# A strand and a helix against a Lactococcus oxidoreductase

One phenylalanine stands out at this site on an NAD(P)-dependent oxidoreductase from Lactococcus. It lies on a target strand that pairs with the second strand of a 66-residue minibinder, and it also touches the binder's first helix.

Target sequence: MKILITGATGKVGSRLAQYFLNQKENIRLLVRDEKRATSLKEQGAEIIVGDLTNLNDLKKAVAGIDVIIHTAAAFRGVSDQTQKSVNLDATLSLAKAALEAKVQRFIFASTTNVYLGNTLNRPATENDEPTGKATYPASKIAAEKGLHSLLAGTATELVITRFGLVYGIRTLI

Starting binder: MRLIVERDGNSLTVTFLFENDTDDPFKLFFKILFFLAKDPDAFLNFEFEPVVREIERERERERERE

A model of the two together, with the target as the first chain:
């Protein structure tokens, strides 16, 4: 099994890539700067240098891949246009390349921040509707919807994972 | 910590929610991602319910200590 991990030079993605190497998994990393992945490469990760916004780089990255774990994201510190380009457009282009390459499973790292745009005076719970209207949550919501539209009913399985902090239940005095 | 699993045809949504008192939530998250990468059916059948129940017990113990 060959696994592609995007975002492996990020804070979370690098720990994830390290976890998979510790499990002796066969991983490929798509990185913009090979120097930021030197330790992972020395531990046996295959490195593809490229950009998520480049279609030829995406085709190279997915070739011979069984599973994709897509963790690369543009956060709130960059322009709205960059967030849409990376979080939505590149995500859908990667998933399309995966479908064409017959990748078995596409795992998308989303966020629980899809609930942050609600007007509740309490932390959101899993029972609340996703209402995030800020560019970052909105781009992740749009990506989730686009991934469902592209991959539903195809041979490529879609897994959406959401990770985040929720203050739904406390035992405070 | 709470894990919510939703299935829709050939797609799966797994929501990993943690509270401020969760010790290193990334450790469990990476383990979950590893199982989802290798065999999502094994994940659904093997570890899902025990993780959810442990999170609920932790919250009940916190309420009891008030």
């Amino acid at each position: 099994m060959k696994i592609l991990i995007t975002g492996a030079t990020g804070k979370v993605g690098s720990r994830l890539a390290q976890y998979f190497l510790n499990q002796k998994e066969n991983i490929r990393l798509l990185v913009r700067d090979e120097k930021r992945a030197t330790s992972l490469k020395e531990q046996g990760a295959e490195i593809i240098v490229g950009d998520l916004t480049n279609l030829n780089d995406l085709k190279k990255a997915v070739a011979g891949i069984d599973v994709i774990i897509h963790t690369a994201a543009a956060f709130r510190g960059v322009s709205d246009q960059t967030q849409k380009s990376v979080n939505l457009d590149a995500t859908l282009s990667l998933a399309k390349a995966a479908l064409e390459a017959k990748v078995q499973r596409f795992i998308f790292a989303s966020t629980t921040n899809v609930y942050l745009g609600n007007t509740l005076n309490r932390p959101a719970t899993e029972n609340d509707e996703p209402t995030g209207k800020a560019t970052y949550p909105a781009s992740k919501i749009a990506a989730e919807k686009g991934l469902h539209s592209l991959l539903a009913g195809t041979a490529t399985e879609l897994v959406i994972t959401r990770f985040g902090l929720v203050y739904g239940i406390r035992t405070l005095i | 910590m709470r894990l919510i699993v939703e299935r829709d045809g050939n797609s799966l949504t797994v929501t990993f929610l943690f509270e401020n008192d969760t010790d290193d939530p990334f450790k469990l998250f990476f383990k979950i991602l590893f199982f989802l990468a290798k065999d999502p059916d094994a994940f659904l059948n093997f570890e899902f319910e025990p993780v959810v129940r442990e999170i609920e017990r932790e919250r009940e113990r916190e309420r009891e200590r008030e």

All structures and outcomes here come from computation, not experiment. That phenylalanine is target Phe163. Each step edits the binder and is compared with the reference, the best design so far. Edits carry forward only when they improve on it.

## The paired strand and the first helix

Step 1. Binder Thr13 rests on target Ile160 and Arg162, while binder Glu62 has no lasting contact. With leucine in place of Thr13 and serine in place of Glu62, is the binder better, worse or equivalent?

Result: Predicted equivalent. Leucine touches the same pair and serine stays free, so extra hydrophobicity at position 13 seems to add little.

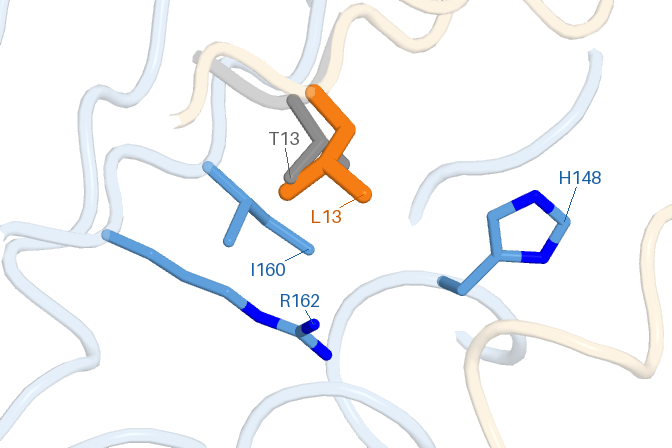
Leucine in place of Thr13 near target Ile160 and Arg162, with the old side chain gray, the new one orange and target residues blue. Here and below, any dashes link polar atoms that lie close in one sampled model; some don't hold up in repeat predictions, and the text doesn't count them.

Step 2. Binder Ser11 touches target Leu158, Phe30 covers target Val12, Arg15, Leu16 and Tyr19, and Leu33 meets target Leu16 and Thr161. Is valine in place of Ser11, with isoleucine in place of both Phe30 and Leu33, likely to make the binder stickier?

Result: Yes, predicted stickier, and this becomes the reference. Val11 adds target His148 and Ala152, Ile30 gives up target Val12, and Ile33 trades target Thr161 for Ile69. Branched hydrophobic side chains may fit these surfaces better, though no single edit can take the credit.

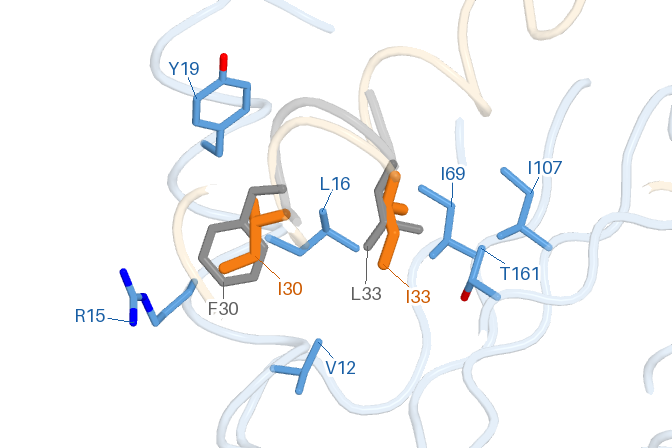
Isoleucine in place of Phe30 and Leu33, near target Leu16, Tyr19 and Ile69.

Step 3. Binder Phe29 lies against target Thr161 and Phe163, and binder Glu54 has no stable partner. Does tyrosine in place of Phe29, with alanine in place of Glu54, weaken binding?

Result: No, it strengthens predicted binding, and both edits enter the reference. Tyr29 keeps both contacts, reaches target Val12 and hydrogen-bonds to target Thr161. Its hydroxyl is the plausible cause, since Ala54 makes no contact, but neither edit is tested alone.

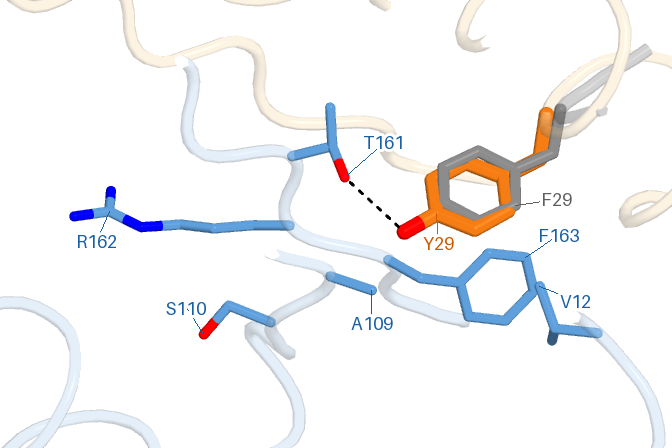
Tyrosine in place of Phe29, near target Val12, Thr161 and Phe163.

Step 4. Binder Phe34 spans target Tyr19, Phe20, Gln23 and Glu25, while binder Ile32 has no lasting contact. Is the design better, worse or equivalent with glycine in place of Ile32 and isoleucine in place of Phe34?

Result: Equivalent in the model. Ile34 touches target Leu16, Tyr19 and Phe20, and Gly32 stays free. Contacts gained and lost along the helix may cancel.

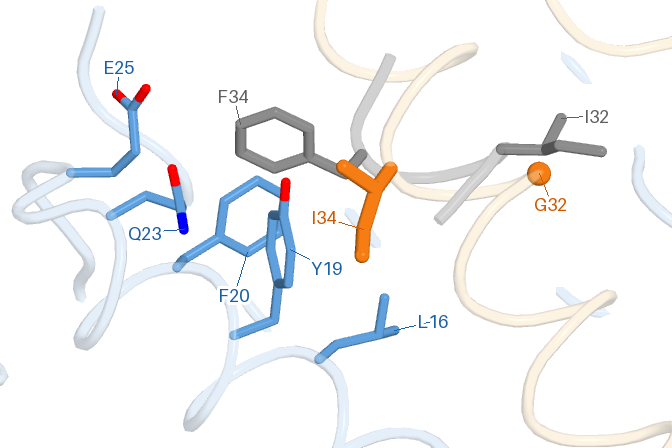
Isoleucine in place of Phe34 and glycine in place of Ile32, with target Leu16, Tyr19 and Phe20.

Step 5. Binder Phe26 touches target Lys11, Val12 and Phe163, and binder Ala54 has no partner. Is glutamate in place of both Phe26 and Ala54 likely to make the binder stickier?

Result: No, predicted binding is unchanged. Glu26 loses target Val12 but forms salt bridges with target Lys11 and Arg15, so charge pairing may offset the lost ring.

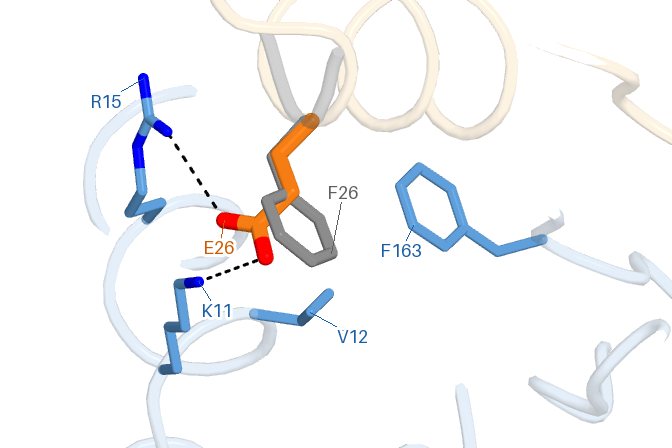
Glutamate in place of Phe26, near target Lys11, Arg15 and Phe163.

## The strand and its flanking loops

Step 6. Binder Phe16 touches target Thr161 and shares backbone hydrogen bonds with target Arg162 and Gly164. Binder Asp24 forms a salt bridge with target Arg15. Does tryptophan in place of Phe16, with serine in place of Asp24, weaken binding?

Result: Yes, it is predicted to. Trp16 keeps the backbone bonds but moves its packing to target Phe163, and Ser24 loses the salt bridge. Either added bulk or lost charge could be responsible.

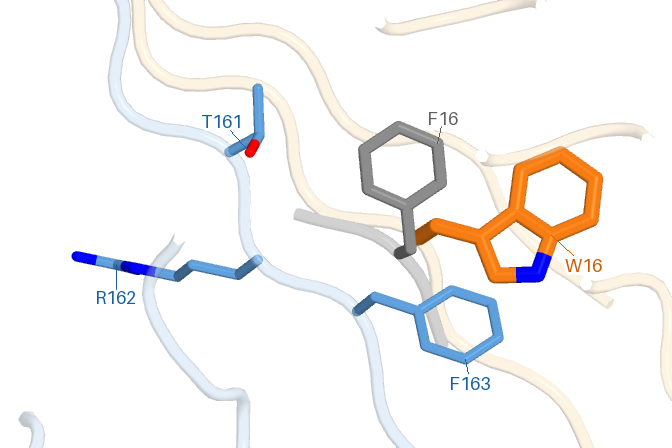
Tryptophan in place of Phe16, near target Thr161, Arg162 and Phe163.

Step 7. Binder Asn10 hydrogen-bonds to the target backbone at Leu151, Gly153, Thr154 and Thr156, touches target Ala152 and pairs with target Leu158. Binder Val14 pairs backbones with target Ile160 and Arg162. Is arginine in place of Asn10, with tryptophan in place of Val14, better, worse or equivalent?

Result: Predicted far worse. Neither new residue holds the target, and the binder shifts so that its first strand pairs there instead. Both side chains may be too large for the original arrangement.

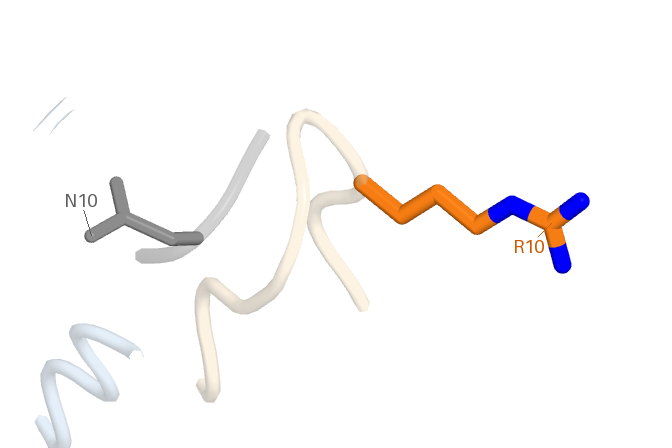
Arginine in place of Asn10, with the old binder laid onto the new pose and no target residue close enough to draw.

Step 8. Binder Arg2 has no stable partner in the reference, and Asn20 pairs backbones with target Val166. Are tyrosine in place of Arg2 and alanine in place of Asn20 likely to make the binder stickier?

Result: No, binding is expected to stay about the same. Tyr2 touches target Ile173, and Ala20 adds target Tyr167 while keeping the backbone bond, which apparently needs no asparagine.

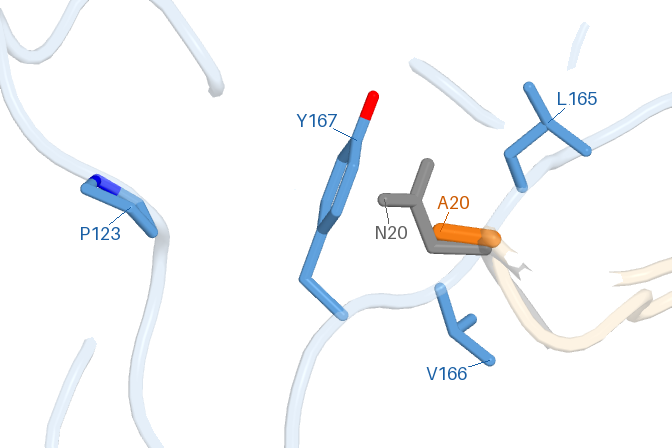
Alanine in place of Asn20, near target Val166 and Tyr167.

Step 9. Binder Asn10 holds the target loop around Gly153, and Val11 touches target His148, Ala152 and Leu158. Do isoleucine in place of Asn10 and tyrosine in place of Val11 weaken binding?

Result: Yes, predicted binding is far weaker. The binder shifts, leaving Ile10 without a partner and Tyr11 against target Glu126. Isoleucine cannot make the amide's hydrogen bonds, which probably contributes.

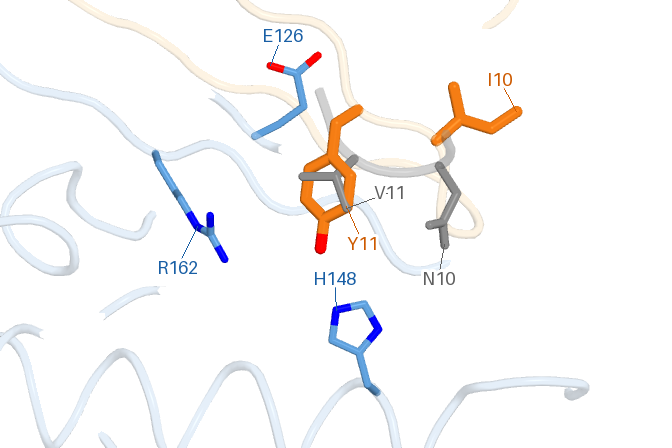
Isoleucine in place of Asn10 and tyrosine in place of Val11, with target Glu126, His148 and Arg162 and the old binder overlaid on the new pose.

## The loop, strand and helix face

Step 10. Binder Ala37 touches target Phe20 and Ile69, and its backbone bonds to target Arg105. Is isoleucine in place of Ala37, with tryptophan in place of the loop-binding Asn10, better, worse or equivalent?

Result: Far worse in the model. Trp10 lies against target His148, Ala152 and Leu158 but loses the loop hydrogen bonds. Ile37 adds target Met1, Val67 and Ile107 but loses Arg105. Extra packing apparently cannot replace these polar contacts.

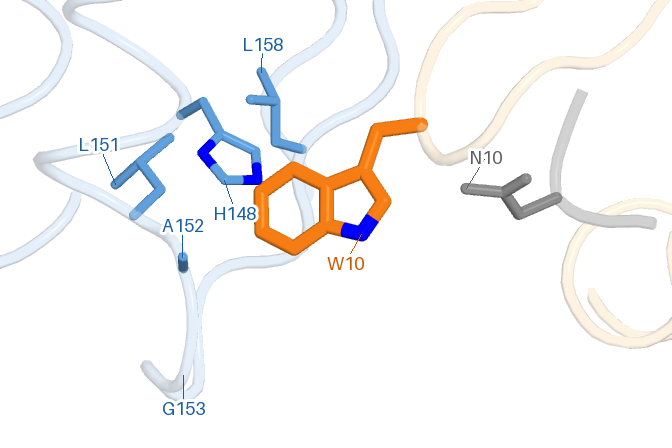
Tryptophan in place of Asn10 near target His148, Ala152 and Leu158, with the old binder overlaid on the new pose.

Step 11. Binder Thr13 touches target Ile160 and Arg162, and Ile30 meets target Arg15, Leu16 and Tyr19. Are glutamine in place of Thr13 and tryptophan in place of Ile30 likely to make the binder stickier?

Result: No, predicted less sticky. Gln13 keeps the same neighbors and Trp30 adds target Val12, but binder Asp24 loses its salt bridge to target Arg15. The large ring may disturb that arginine.

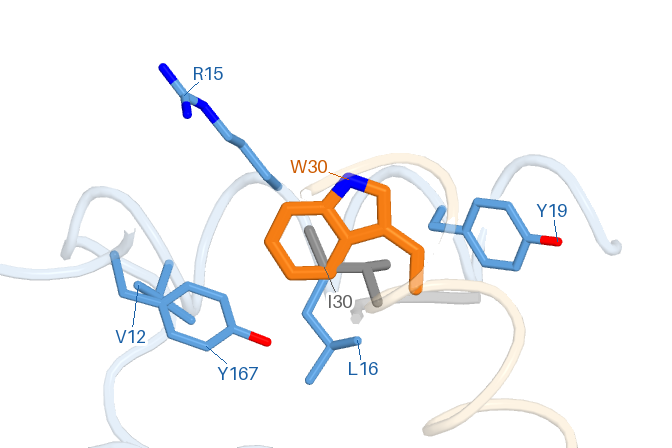
Tryptophan in place of Ile30, near target Val12, Arg15, Leu16 and Tyr19.

Step 12. Binder Phe34 covers target Tyr19, Phe20, Gln23 and Glu25, and binder Lys38 forms a salt bridge with that glutamate. Do isoleucine in place of Phe34 and arginine in place of Lys38 weaken binding?

Result: No, modelled binding looks unaffected. Ile34 again meets target Leu16, Tyr19 and Phe20, and Arg38 keeps the bridge. Preserving hydrophobicity and charge seems sufficient.

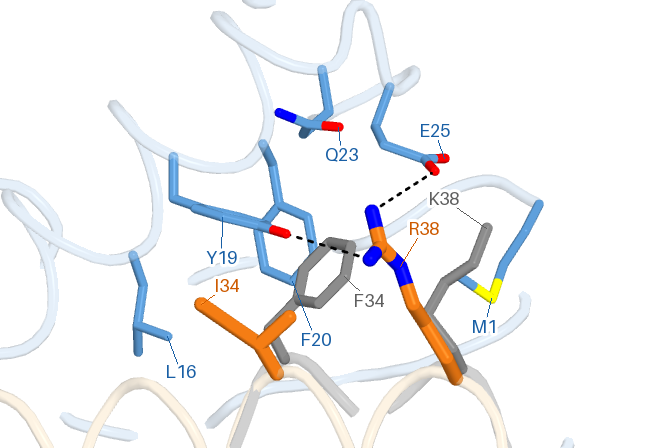
Isoleucine in place of Phe34 and arginine in place of Lys38, near target Tyr19, Phe20 and Glu25.

Step 13. Binder Asn10 holds the target loop, Val14 pairs with the target strand, and Thr15 touches target Arg162. Is isoleucine in place of Asn10, with glutamine in place of both Val14 and Thr15, better, worse or equivalent?

Result: Predicted far worse. All three positions lose contact as the binder shifts, plausibly because its hold on both loop and strand is disturbed.

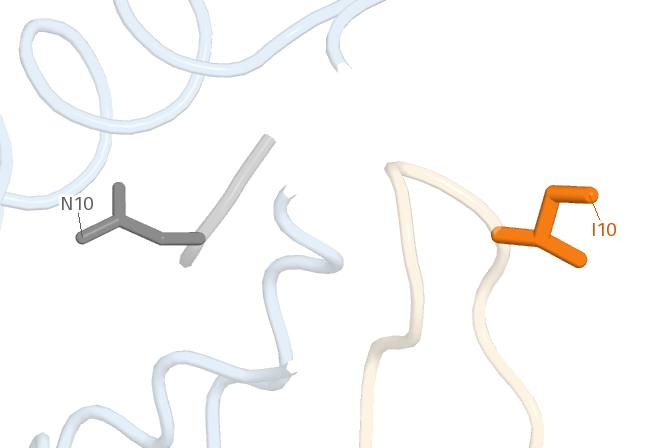
Isoleucine in place of Asn10, with the old binder overlaid on the new pose and no target residue near enough to draw.

Step 14. Binder Phe16 touches target Thr161, and Ala37 sits against target Phe20 and Ile69. Are tyrosine in place of Phe16 and glutamate in place of Ala37 likely to make the binder stickier?

Result: No, predicted far less sticky. Tyr16 keeps its backbone bonds and touches target Phe163. Glu37 meets only target Val67, losing the bond to target Arg105. A charge in this hydrophobic spot is probably costly, though the tyrosine may contribute.

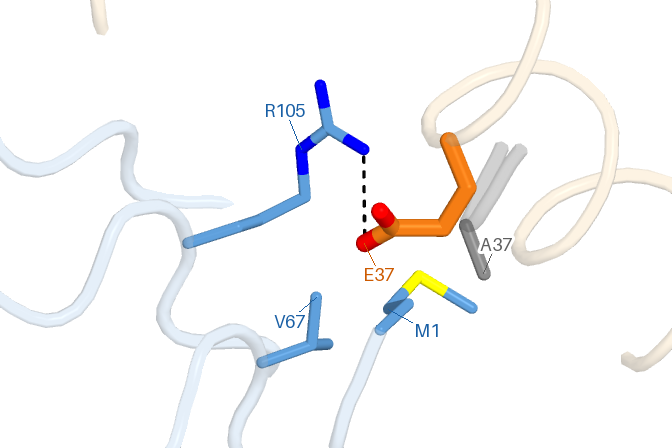
Glutamate in place of Ala37 near target Met1, Val67 and Arg105, with the old binder overlaid on the new pose.

Step 15. Binder Phe16 rests on target Thr161, Pro40 touches target Arg105, and binder Glu62 is free. Does alanine in place of Phe16, with tyrosine in place of both Pro40 and Glu62, weaken binding?

Result: No, computed binding looks unaffected. Ala16 loses its packing but keeps the backbone bonds, Tyr40 adds target Glu157 and Val159, and Tyr62 stays free. The ring at position 16 may be dispensable, or Tyr40 may compensate.

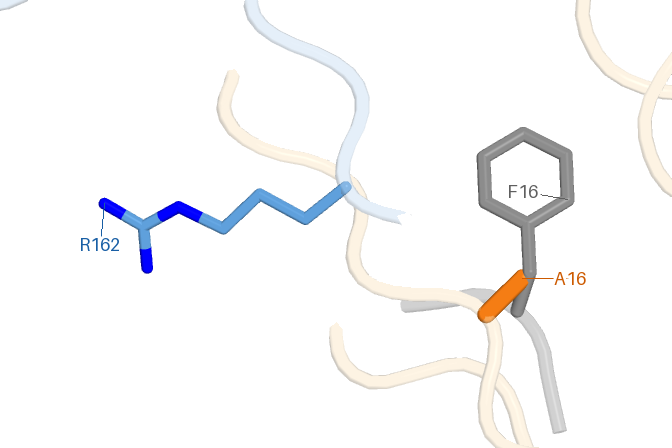
Alanine in place of Phe16 near target Arg162, with the old binder overlaid on the new pose.

Step 16. Binder Val14 pairs with target Ile160 and Arg162, and Phe34 covers target Tyr19, Phe20, Gln23 and Glu25. Is glutamine in place of Val14, with tyrosine in place of Phe34, better, worse or equivalent?

Result: Predicted far worse. Tyr34 keeps those contacts and adds a hydrogen bond to target Glu25, but Gln14 loses its pairing. Removing valine, which favors strands, is the likelier cause.

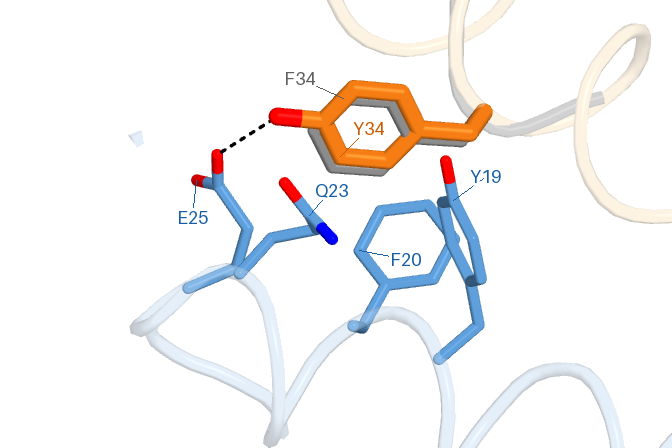
Tyrosine in place of Phe34, near target Tyr19, Phe20, Gln23 and Glu25.

Step 17. Binder Arg2 is free, Asp24 bridges to target Arg15, and Phe26 touches target Lys11, Val12 and Phe163. Do tyrosine in place of Arg2, tryptophan in place of Asp24 and alanine in place of Phe26 make the binder stickier?

Result: No, predicted less sticky. Tyr2 reaches target Ile169 and Ile173, but Trp24 has no lasting contact and Ala26 only grazes target Arg15 and Phe163. The lost bridge and packing probably outweigh the gain.

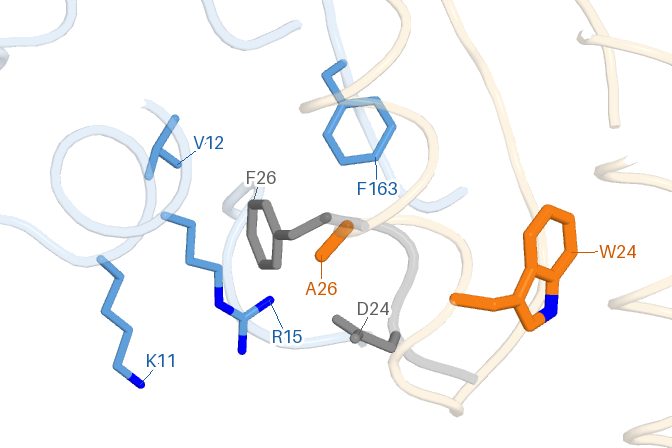
Alanine in place of Phe26 and tryptophan in place of Asp24, with target Lys11, Val12, Arg15 and Phe163.

## The whole interface

The best design overall comes from step 3. It carries Val11, Ile30 and Ile33 from step 2, plus Tyr29 and Ala54, and its interface is predicted with confidence.

Final binder: MRLIVERDGNVLTVTFLFENDTDDPFKLYIKIIFFLAKDPDAFLNFEFEPVVRAIERERERERERE

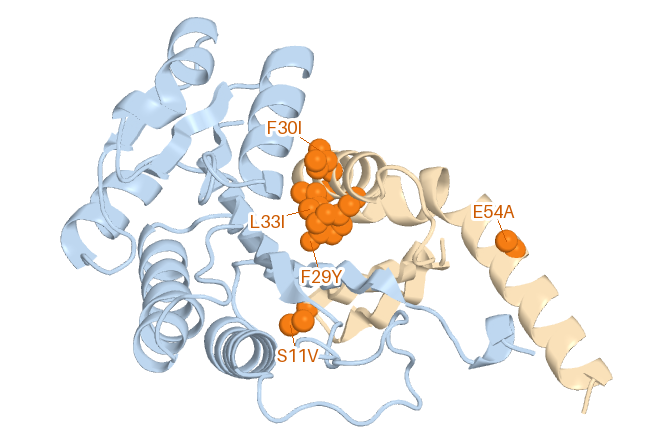
The final complex, with the target pale blue, the binder pale orange and side chains that differ from the start as orange spheres.

The predictions favor a binder strand paired along target Leu158 to Val166, with binder Asn10 hydrogen-bonding to the neighboring target loop and valines at positions 11 and 14. Every design that replaces Asn10 or Val14 fares far worse, although each carries other edits too.

On the binder's helix, they favor Tyr29 against target Thr161 and Phe163, branched hydrophobic residues at 30 and 33, and a small alanine at 37. Just before the helix, they favor an acidic residue at 24 facing target Arg15. Position 26 accepts phenylalanine or glutamate, 34 phenylalanine or isoleucine, and 38 lysine or arginine.

Judging from combined edits, the predictions argue against rings larger than phenylalanine at 16, tryptophan at 30, bulk or negative charge at 37, and any new packing that costs the binder its hydrogen bonds to the target's loop and strand.